Mutational analysis of a nanobody designed against a DUF3630 family protein

The target was a DUF3630 family protein with the sequence: MAKPFLTVLVKGSFPEAFGFVETLLQPLGFLLVNPDSGQITHWSDDGQQIAVSRTWIIDEAPTGKAKNVQFWQSGCDDLFVSWIDASPGWEFSFHLDGVTPELKVALATALSNAILVDLRLQYGEECALRIEFD

The starting nanobody, numbered sequentially rather than by an antibody scheme, was: QVQLVESGGGLVQAGGSLRLSCAASGYIFDIFVMGWYRQAPGKERELVAGILLINDYTYYADSVKGRFTISRDNAKNTVYLQMNSLKPEDTAVYYCAATLLSDIGKQYWGQGTQVTVSS

Folding the sequences together gives this model.
């Protein structure tokens, strides 16, 4: 079965775009640091979960080494977020597999509002929200 | 502008219960999420529980699941945190927070209410 995800283009530098993602997710209870382990983690190309720092993510996303990160609502409830360099910005994918229907709706609502009110005024009309399956 | 007022904190013995209230006033029509956070001395502020106002979905920190319940009164724009089976590690200042859909990056905070759980 194809897995659902939401995709948005966030214009600007990676630190700015990632900051937007952090700001969007924080009120929904998703934080970068796992509350049980105290770690920030991403998945390597080899499929290993690796502890990293926020600074490493910021520095290594433009180089292509950092391609994703987990956000945590609890020690075991995560939202997997990945990205690609999609000049003039960064295309973020929010992977919805394992996310409750209510949080899917809340995330889509928050993204839609940000695009229509905040990002459209600042970055123009290229920041379309897409619902995709992979 | 949104104002949040917490109440219901106090001193309680371990195993006891306490109910916190948070009343929202001002420009409340656009509130998207309300929640409770707590901060113990020397620690970072942490999520305790949240409720999405569009569909009443609730979520909880692992440390409080099964013991705490967040709820709301639709008629009064008030959220509650029912805290049961309290433990000394629940001792903290509890803060109510609200996020508006129109400005998702800004949270409004109450003044905080002290909860102290004695052994």
């Amino acid at each position: 079965m194809a897995k659902p995800f939401l995709t948005v283009l966030v214009k600007g530098s990676f630190p700015e775009a990632f900051g937007f993602v952090e700001t969007l997710l924080q009120p929904l209870g998703f934080l970068l640091v796992n509350p049980d382990s105290g770690q920030i983690t991403h998945w390597s190309d080899d499929g290993q979960q690796i502890a990293v720092s926020r600074t490493w993510i910021i520095d290594e996303a433009p180089t292509g080494k950092a391609k994703n990160v987990q956000f945590w609502q609890s020690g075991c409830d995560d939202l997997f977020v990945s990205w690609i360099d999609a000049s003039p910005g960064w295309e973020f994918s929010f992977h919805l597999d394992g996310v409750t229907p209510e949080l899917k709706v809340a995330l889509a609502t928050a993204l839609s509002n940000a695009i229509l009110v905040d990002l459209r005024l600042q970055y123009g009309e290229e920041c379309a929200l897409r619902i995709e399956f992979d | 502008q949104v104002q949040l007022v917490e109440s219901g904190g106090g001193l309680v013995q371990a195993g006891g219960s306490l109910r916190l209230s948070c009343a929202a006033s001002g420009y409340i029509f656009d509130i998207f999420v309300m929640g409770w956070y707590r901060q113990a001395p020397g620690k970072e502020r942490e999520l305790v529980a949240g409720i999405l106002l569009i569909n009443d979905y609730t979520y909880y920190a692992d440390s409080v699941k099964g013991r705490f319940t967040i709820s709301r009164d639709n008629a009064k724009n008030t959220v509650y945190l029912q805290m049961n089976s309290l433990k000394p590690e629940d001792t903290a200042v509890y803060y109510c927070a609200a996020t508006l859909l129109s400005d998702i990056g800004k949270q409004y905070w109450g003044q905080g209410t002290q909860v102290t759980v004695s052994s």

All structures and outcomes below were predicted computationally, and none was verified by experiment.

Tyr57Arg and Leu101Lys in the binder were predicted to give a poorer binder than the starting design, which remained the reference. The mutations replaced an aromatic residue in CDR2 and an aliphatic one in CDR3 with positive charges. Neither design could be placed reliably on the target, so contacts did not explain the difference.

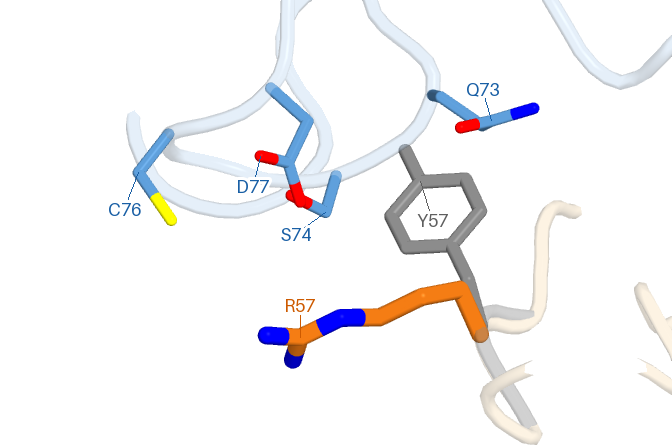
Tyr57Arg near target Gln73, Ser74, Cys76 and Asp77, with the old binder overlaid on the new pose, the old side chain gray, the new one orange and target residues blue. Throughout, dashed lines are the polar contacts of just the one model drawn; the text goes by what most predictions agree on, which may be fewer bonds.

Asp103Ser with Gly105Ser probably made a better binder, according to the prediction, and this variant became the reference. A defined pose emerged in which both CDR3 serines grazed target Asp118, and Ser105 also grazed target Thr23. Removing a negative charge near the target's aspartate may have relieved repulsion, although neither mutation was tested alone.

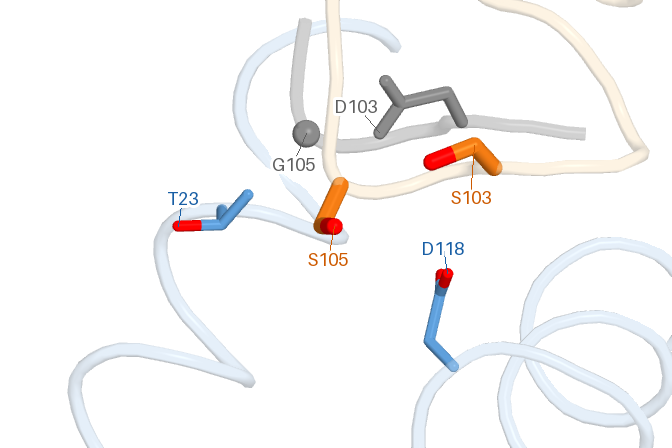
Gly105Ser and Asp103Ser with target Thr23 and Asp118.

The Tyr57Phe and Thr99Val variant was predicted to gain considerable affinity and became the reference. In CDR2, Phe57 kept the tyrosine's packing against target Glu102 and Leu103 and added Thr100. In CDR3, Val99 rested on target Pro27, as the threonine had. Each mutation removed a hydroxyl while largely preserving shape, plausibly making burial less costly, but their contributions could not be separated.

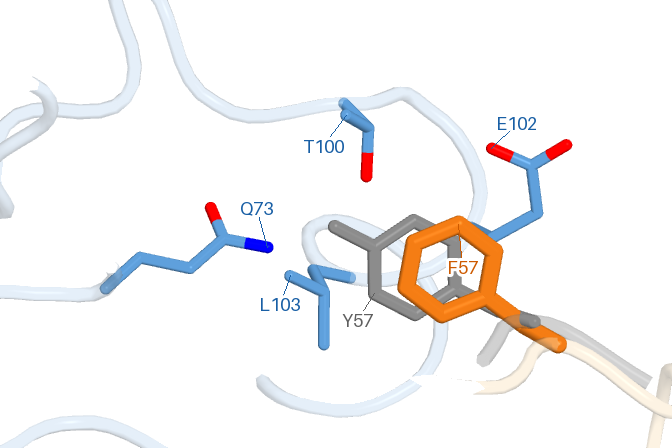
Tyr57Phe with target Gln73, Thr100, Glu102 and Leu103.

Under Phe57Leu and Ser102Asn, the computed affinity fell far below that of the reference. Binder Phe57 had lain against target Thr100, Glu102 and Leu103, whereas Ser102 in CDR3 had only brushed target Val117 and Asp118. The variant had no reliable pose. Loss of the broad aromatic face seemed the likelier cause, though the asparagine could not be excluded.

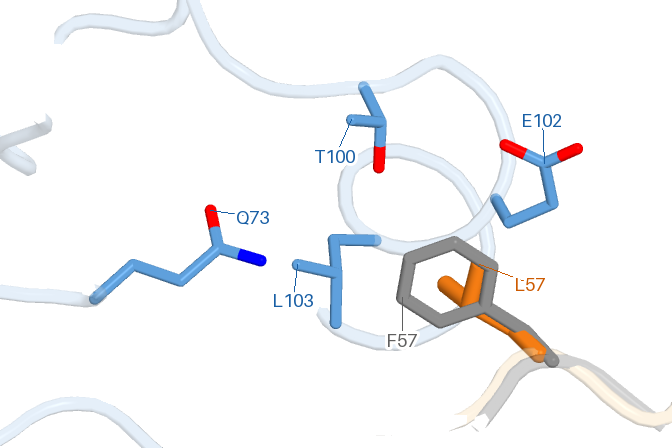
Phe57Leu overlaid on the reference pose, with target Thr100, Glu102 and Leu103.

The Phe57Ile and Leu101Lys mutant was expected to bind much less avidly than the reference, and its placement became uncertain. A branched isoleucine may have been a poor substitute for the flat ring beside target Leu103. The lysine also introduced a charge where binder Leu101 had leaned on the neutral target Asn113.

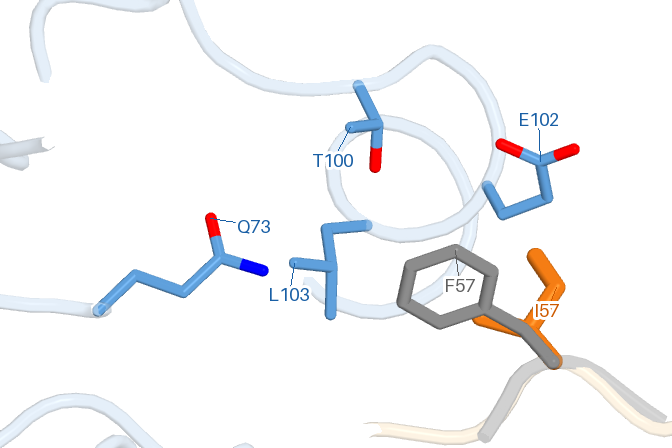
Phe57Ile overlaid on the reference pose, with target Thr100, Glu102 and Leu103.

With Ile54Val and Ser103Asp, the target was predicted to be held far more weakly than by the reference. Binder Ile54 in CDR2 had made only glancing contact with target Val105, as had binder Ser103 with target Asp118, yet the defined pose disappeared. Restoring a carboxylate near Asp118 fitted the repulsion proposed earlier, although the shorter side chain at position 54 may have contributed.

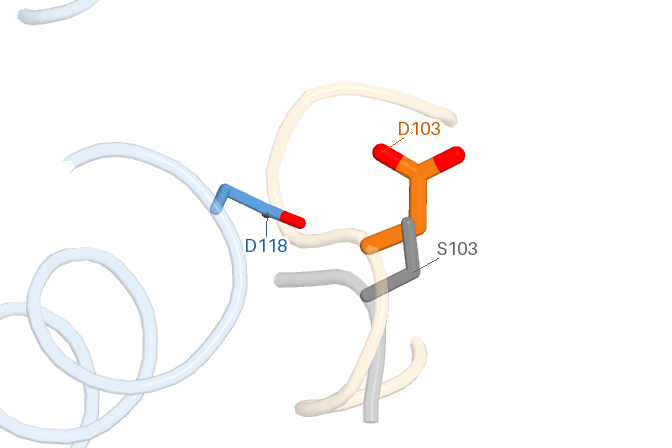
Ser103Asp with target Asp118.

Leu52Ser and Phe57Ile in CDR2 likely gave a much poorer binder than the reference, and no dependable pose was computed. Binder Leu52 had covered target Ala106, on the helical surface adjoining the patch under binder Phe57. A small polar serine and the loss of the ring presumably stripped nonpolar contact from neighboring sites.

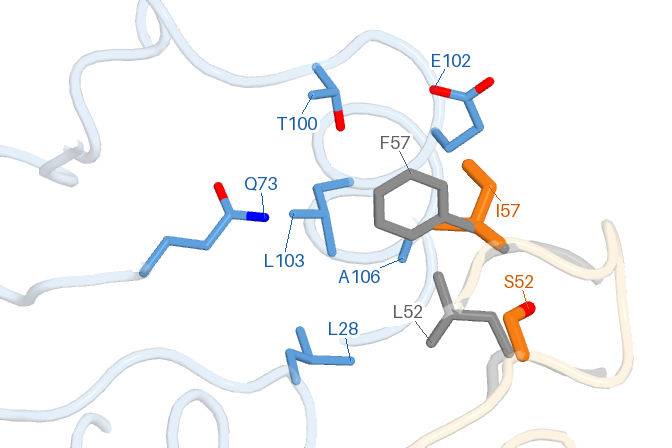
Phe57Ile and Leu52Ser overlaid on the reference pose, with target Glu102, Leu103 and Ala106.

Leu52Val with Phe57His was predicted to make a far worse binder than the reference, again without a settled pose. Valine kept the hydrophobic character but may have been too short to reach target Ala106. Histidine kept a ring, but a smaller and more polar one, perhaps less suited to target Leu103.

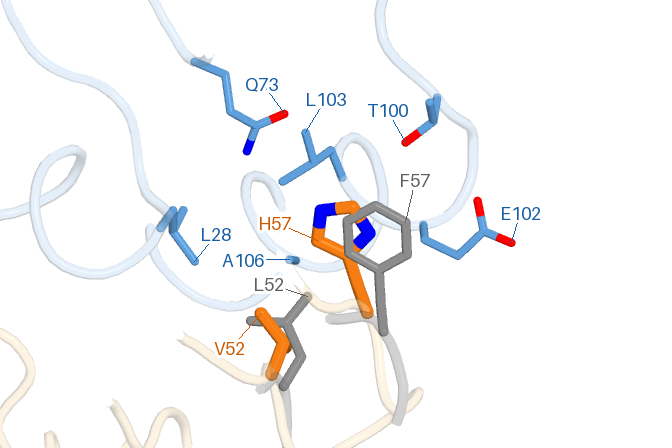
Phe57His and Leu52Val with target Thr100, Glu102, Leu103 and Ala106.

The Phe32Leu and Tyr59Lys variant was predicted to lose much of the reference's affinity and could not be positioned reliably. Phe32 in CDR1 had spanned the helical target residues Ala106, Thr109 and Ala110. Tyr59 in CDR2 had lain along target Pro27, Leu28 and Gly29 and hydrogen-bonded to the Pro27 backbone. A smaller leucine and a flexible, charged lysine probably could not reproduce these aromatic surfaces.

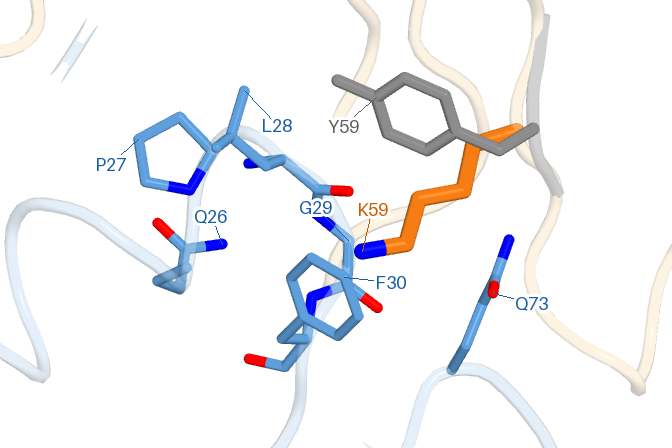
Tyr59Lys overlaid on the reference pose, with target Pro27, Leu28 and Gly29.

Under Phe32Thr and Ser105Thr, the modelled affinity dropped steeply from that of the reference, and the pose became undefined. Binder Ser105 had contacted target Phe20 and hydrogen-bonded to target Asp118 through both backbone and side chain. Threonine retained the hydroxyl, but its methyl group may have crowded this site. Losing the ring at binder position 32 could equally have explained the result.

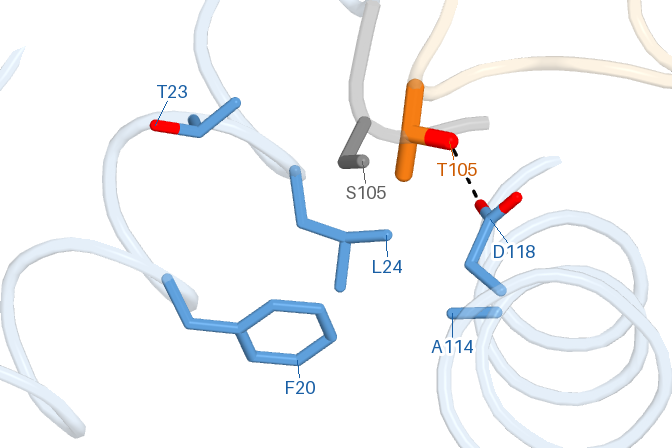
Ser105Thr with target Phe20, Thr23, Leu24, Ala114 and Asp118.

The Phe32Tyr and Tyr59His mutant was expected to bind far less avidly than the reference, although it kept a defined pose. Binder Tyr32 exchanged contact with target Thr109 for Leu28 and hydrogen-bonded to the target Ala106 backbone. Binder His59 kept the hydrogen bond to target Pro27 but no longer packed against it, while binder Val33 now did. In the framework, Tyr37 lost its hydrogen bond to target Gln26, and Asp62 lost its bond to the target Gly75 backbone. These changes suggested that the binder had shifted, at a cost that the new hydrogen bond did not repay.

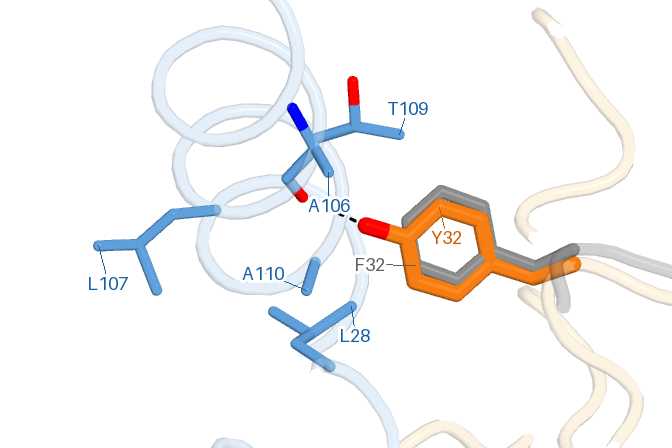
Phe32Tyr with target Leu28, Ala106, Thr109 and Ala110.

With Phe32Leu and Ile104Phe, the predicted hold on the target was much weaker than in the reference, and no clear pose remained. Ile104 in CDR3 had sat against target Ala110 and Ala114, with its backbone hydrogen-bonded to target Asp118. A bulkier ring may have displaced that backbone, while leucine at binder position 32 probably covered less of the helix.

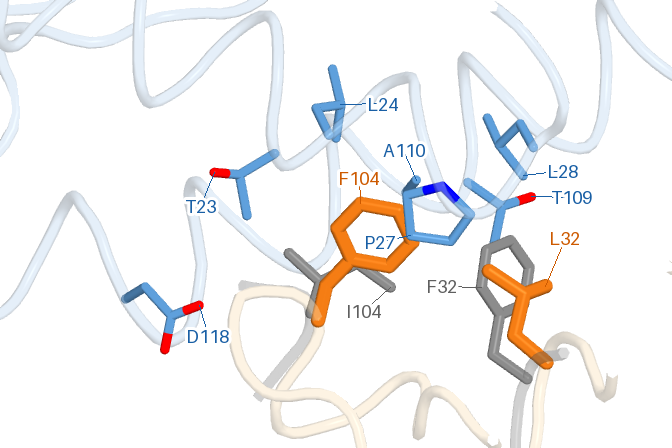
Ile104Phe and Phe32Leu with target Leu24, Leu28, Thr109, Ala110 and Asp118.

Val33Arg and Leu52Ile in the binder were predicted to give a far poorer binder than the reference, with no trustworthy placement. Val33 in CDR1 had only skimmed target Pro27, but a long, charged arginine may have been hard to accommodate beside that nonpolar residue. Isoleucine at position 52 branched closer to the backbone and may have fitted target Ala106 less well.

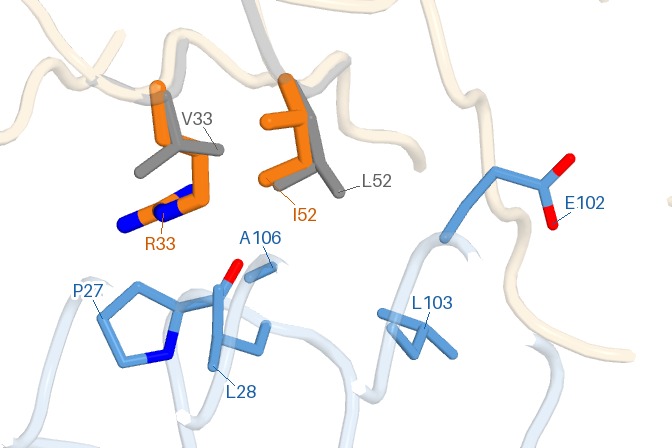
Leu52Ile and Val33Arg overlaid on the reference pose, with target Pro27, Leu28 and Ala106.

Phe32Leu with Ser105Lys probably made a much worse binder than the reference, as modelled, and left the pose unresolved. Lysine could in principle have paired with target Asp118, but it removed the short hydroxyl side chain already bonded there. Because Phe32Leu had appeared in other unfavorable variants, the loss could not be assigned to the lysine.

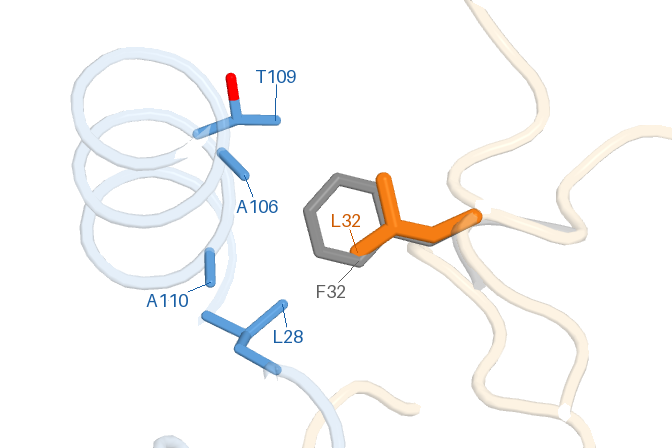
Phe32Leu overlaid on the reference pose, with target Leu28, Ala106, Thr109 and Ala110.

The Leu53Ala and Ile54Glu variant was predicted to gain substantial affinity and became the reference. In CDR2, Leu53 had made no persistent contact, and Ile54 had only grazed target Val105. Neither replacement touched the target consistently, though binder Tyr59 gained packing against target Leu103. Direct contacts at the mutated sites thus did not explain the gain, and removing peripheral hydrophobic bulk may have let the loop settle differently.

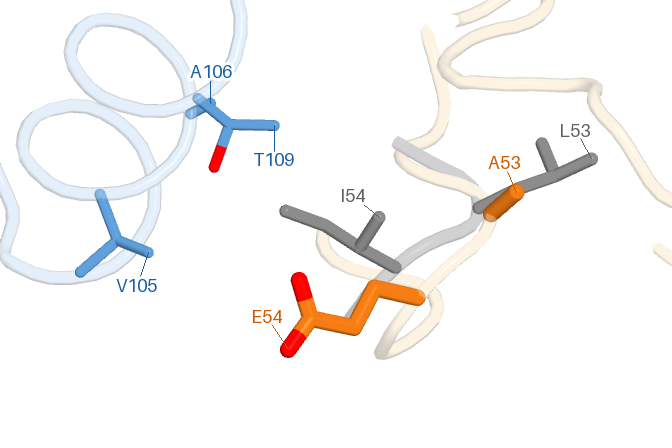
Ile54Glu and Leu53Ala with target Val105, Ala106 and Thr109.

The Phe32Lys and Ser103Arg mutant was expected to bind much less avidly than the new reference and lacked a defined pose. Binder Phe32 had occupied a largely nonpolar patch of target Leu28, Ala106, Thr109 and Ala110, presumably a poor setting for a charge. Binder Ser103 had lightly touched target Asp118, and any attraction gained by arginine there did not rescue the variant.

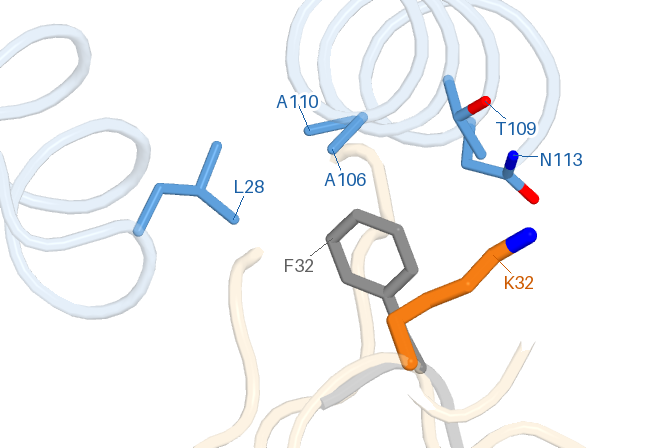
Phe32Lys overlaid on the reference pose, with target Leu28, Ala106, Thr109 and Ala110.

Under Ile104Phe and Ser105Arg, the computed affinity moved sharply downward from the reference, and the binder could not be placed with confidence. Binder Ile104 had nestled among target Leu24, Ala110 and Ala114, and both original residues had hydrogen-bonded to target Asp118. The larger side chains probably prevented this close approach of CDR3, despite the complementary charge of arginine.

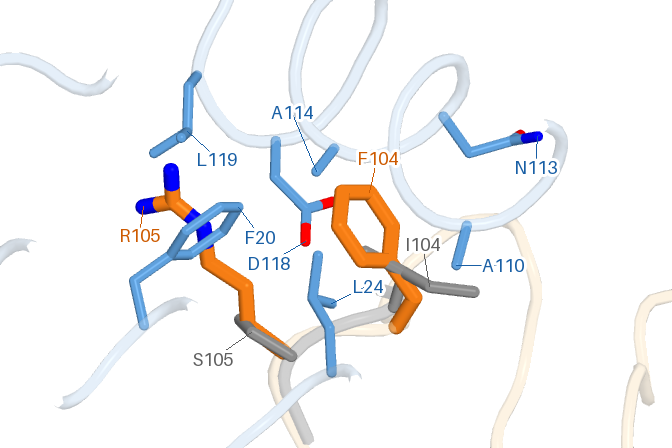
Ile104Phe and Ser105Arg overlaid on the reference pose, with target Leu24, Ala110, Ala114 and Asp118.

The best design carried Leu53Ala, Ile54Glu, Tyr57Phe, Thr99Val, Asp103Ser and Gly105Ser. It had a confidently modelled interface and was predicted to bind far better than the starting nanobody. Its sequence was: QVQLVESGGGLVQAGGSLRLSCAASGYIFDIFVMGWYRQAPGKERELVAGILAENDFTYYADSVKGRFTISRDNAKNTVYLQMNSLKPEDTAVYYCAAVLLSSISKQYWGQGTQVTVSS

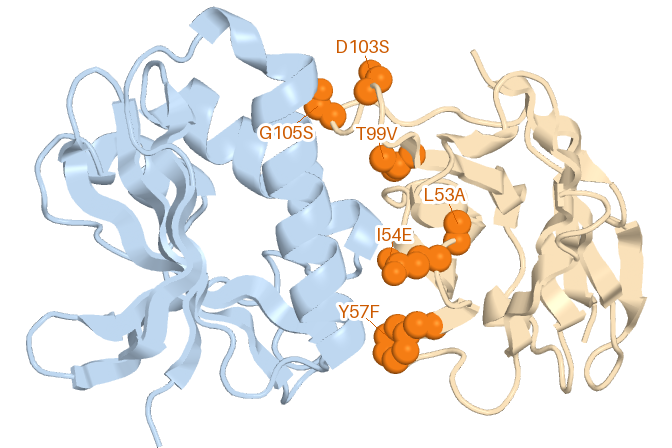
The final complex, with the target pale blue, the binder pale orange and side chains that differ from the start as orange spheres.

Overall, the predictions favored aromatic and aliphatic side chains fitted closely to the target's helical surface. Binder Phe32 covered target Leu28, Ala106, Thr109 and Ala110, while binder Leu52 and Phe57 shared the patch from target Thr100 to Ala106. Binder Tyr59, Val99 and Gln107 gathered around target Pro27, supported by framework hydrogen bonds from Tyr37 and Asp62. In CDR3, the favored arrangement placed Leu101 on target Asn113 and Ile104 on a nonpolar patch, with small, neutral serines at positions 103 and 105 beside target Asp118. Binder positions 53 and 54 did not need large hydrophobic residues.

The predictions disfavored variants that replaced binder Phe32, Leu52 or Tyr59, put an aliphatic residue or histidine at position 57, or enlarged Ile104 or Ser105. They also disfavored those with a charge at position 33, 101 or 103, and basic residues near target Asp118 brought no evident benefit. Because mutations were always made in pairs, these preferences at individual positions remained inferences.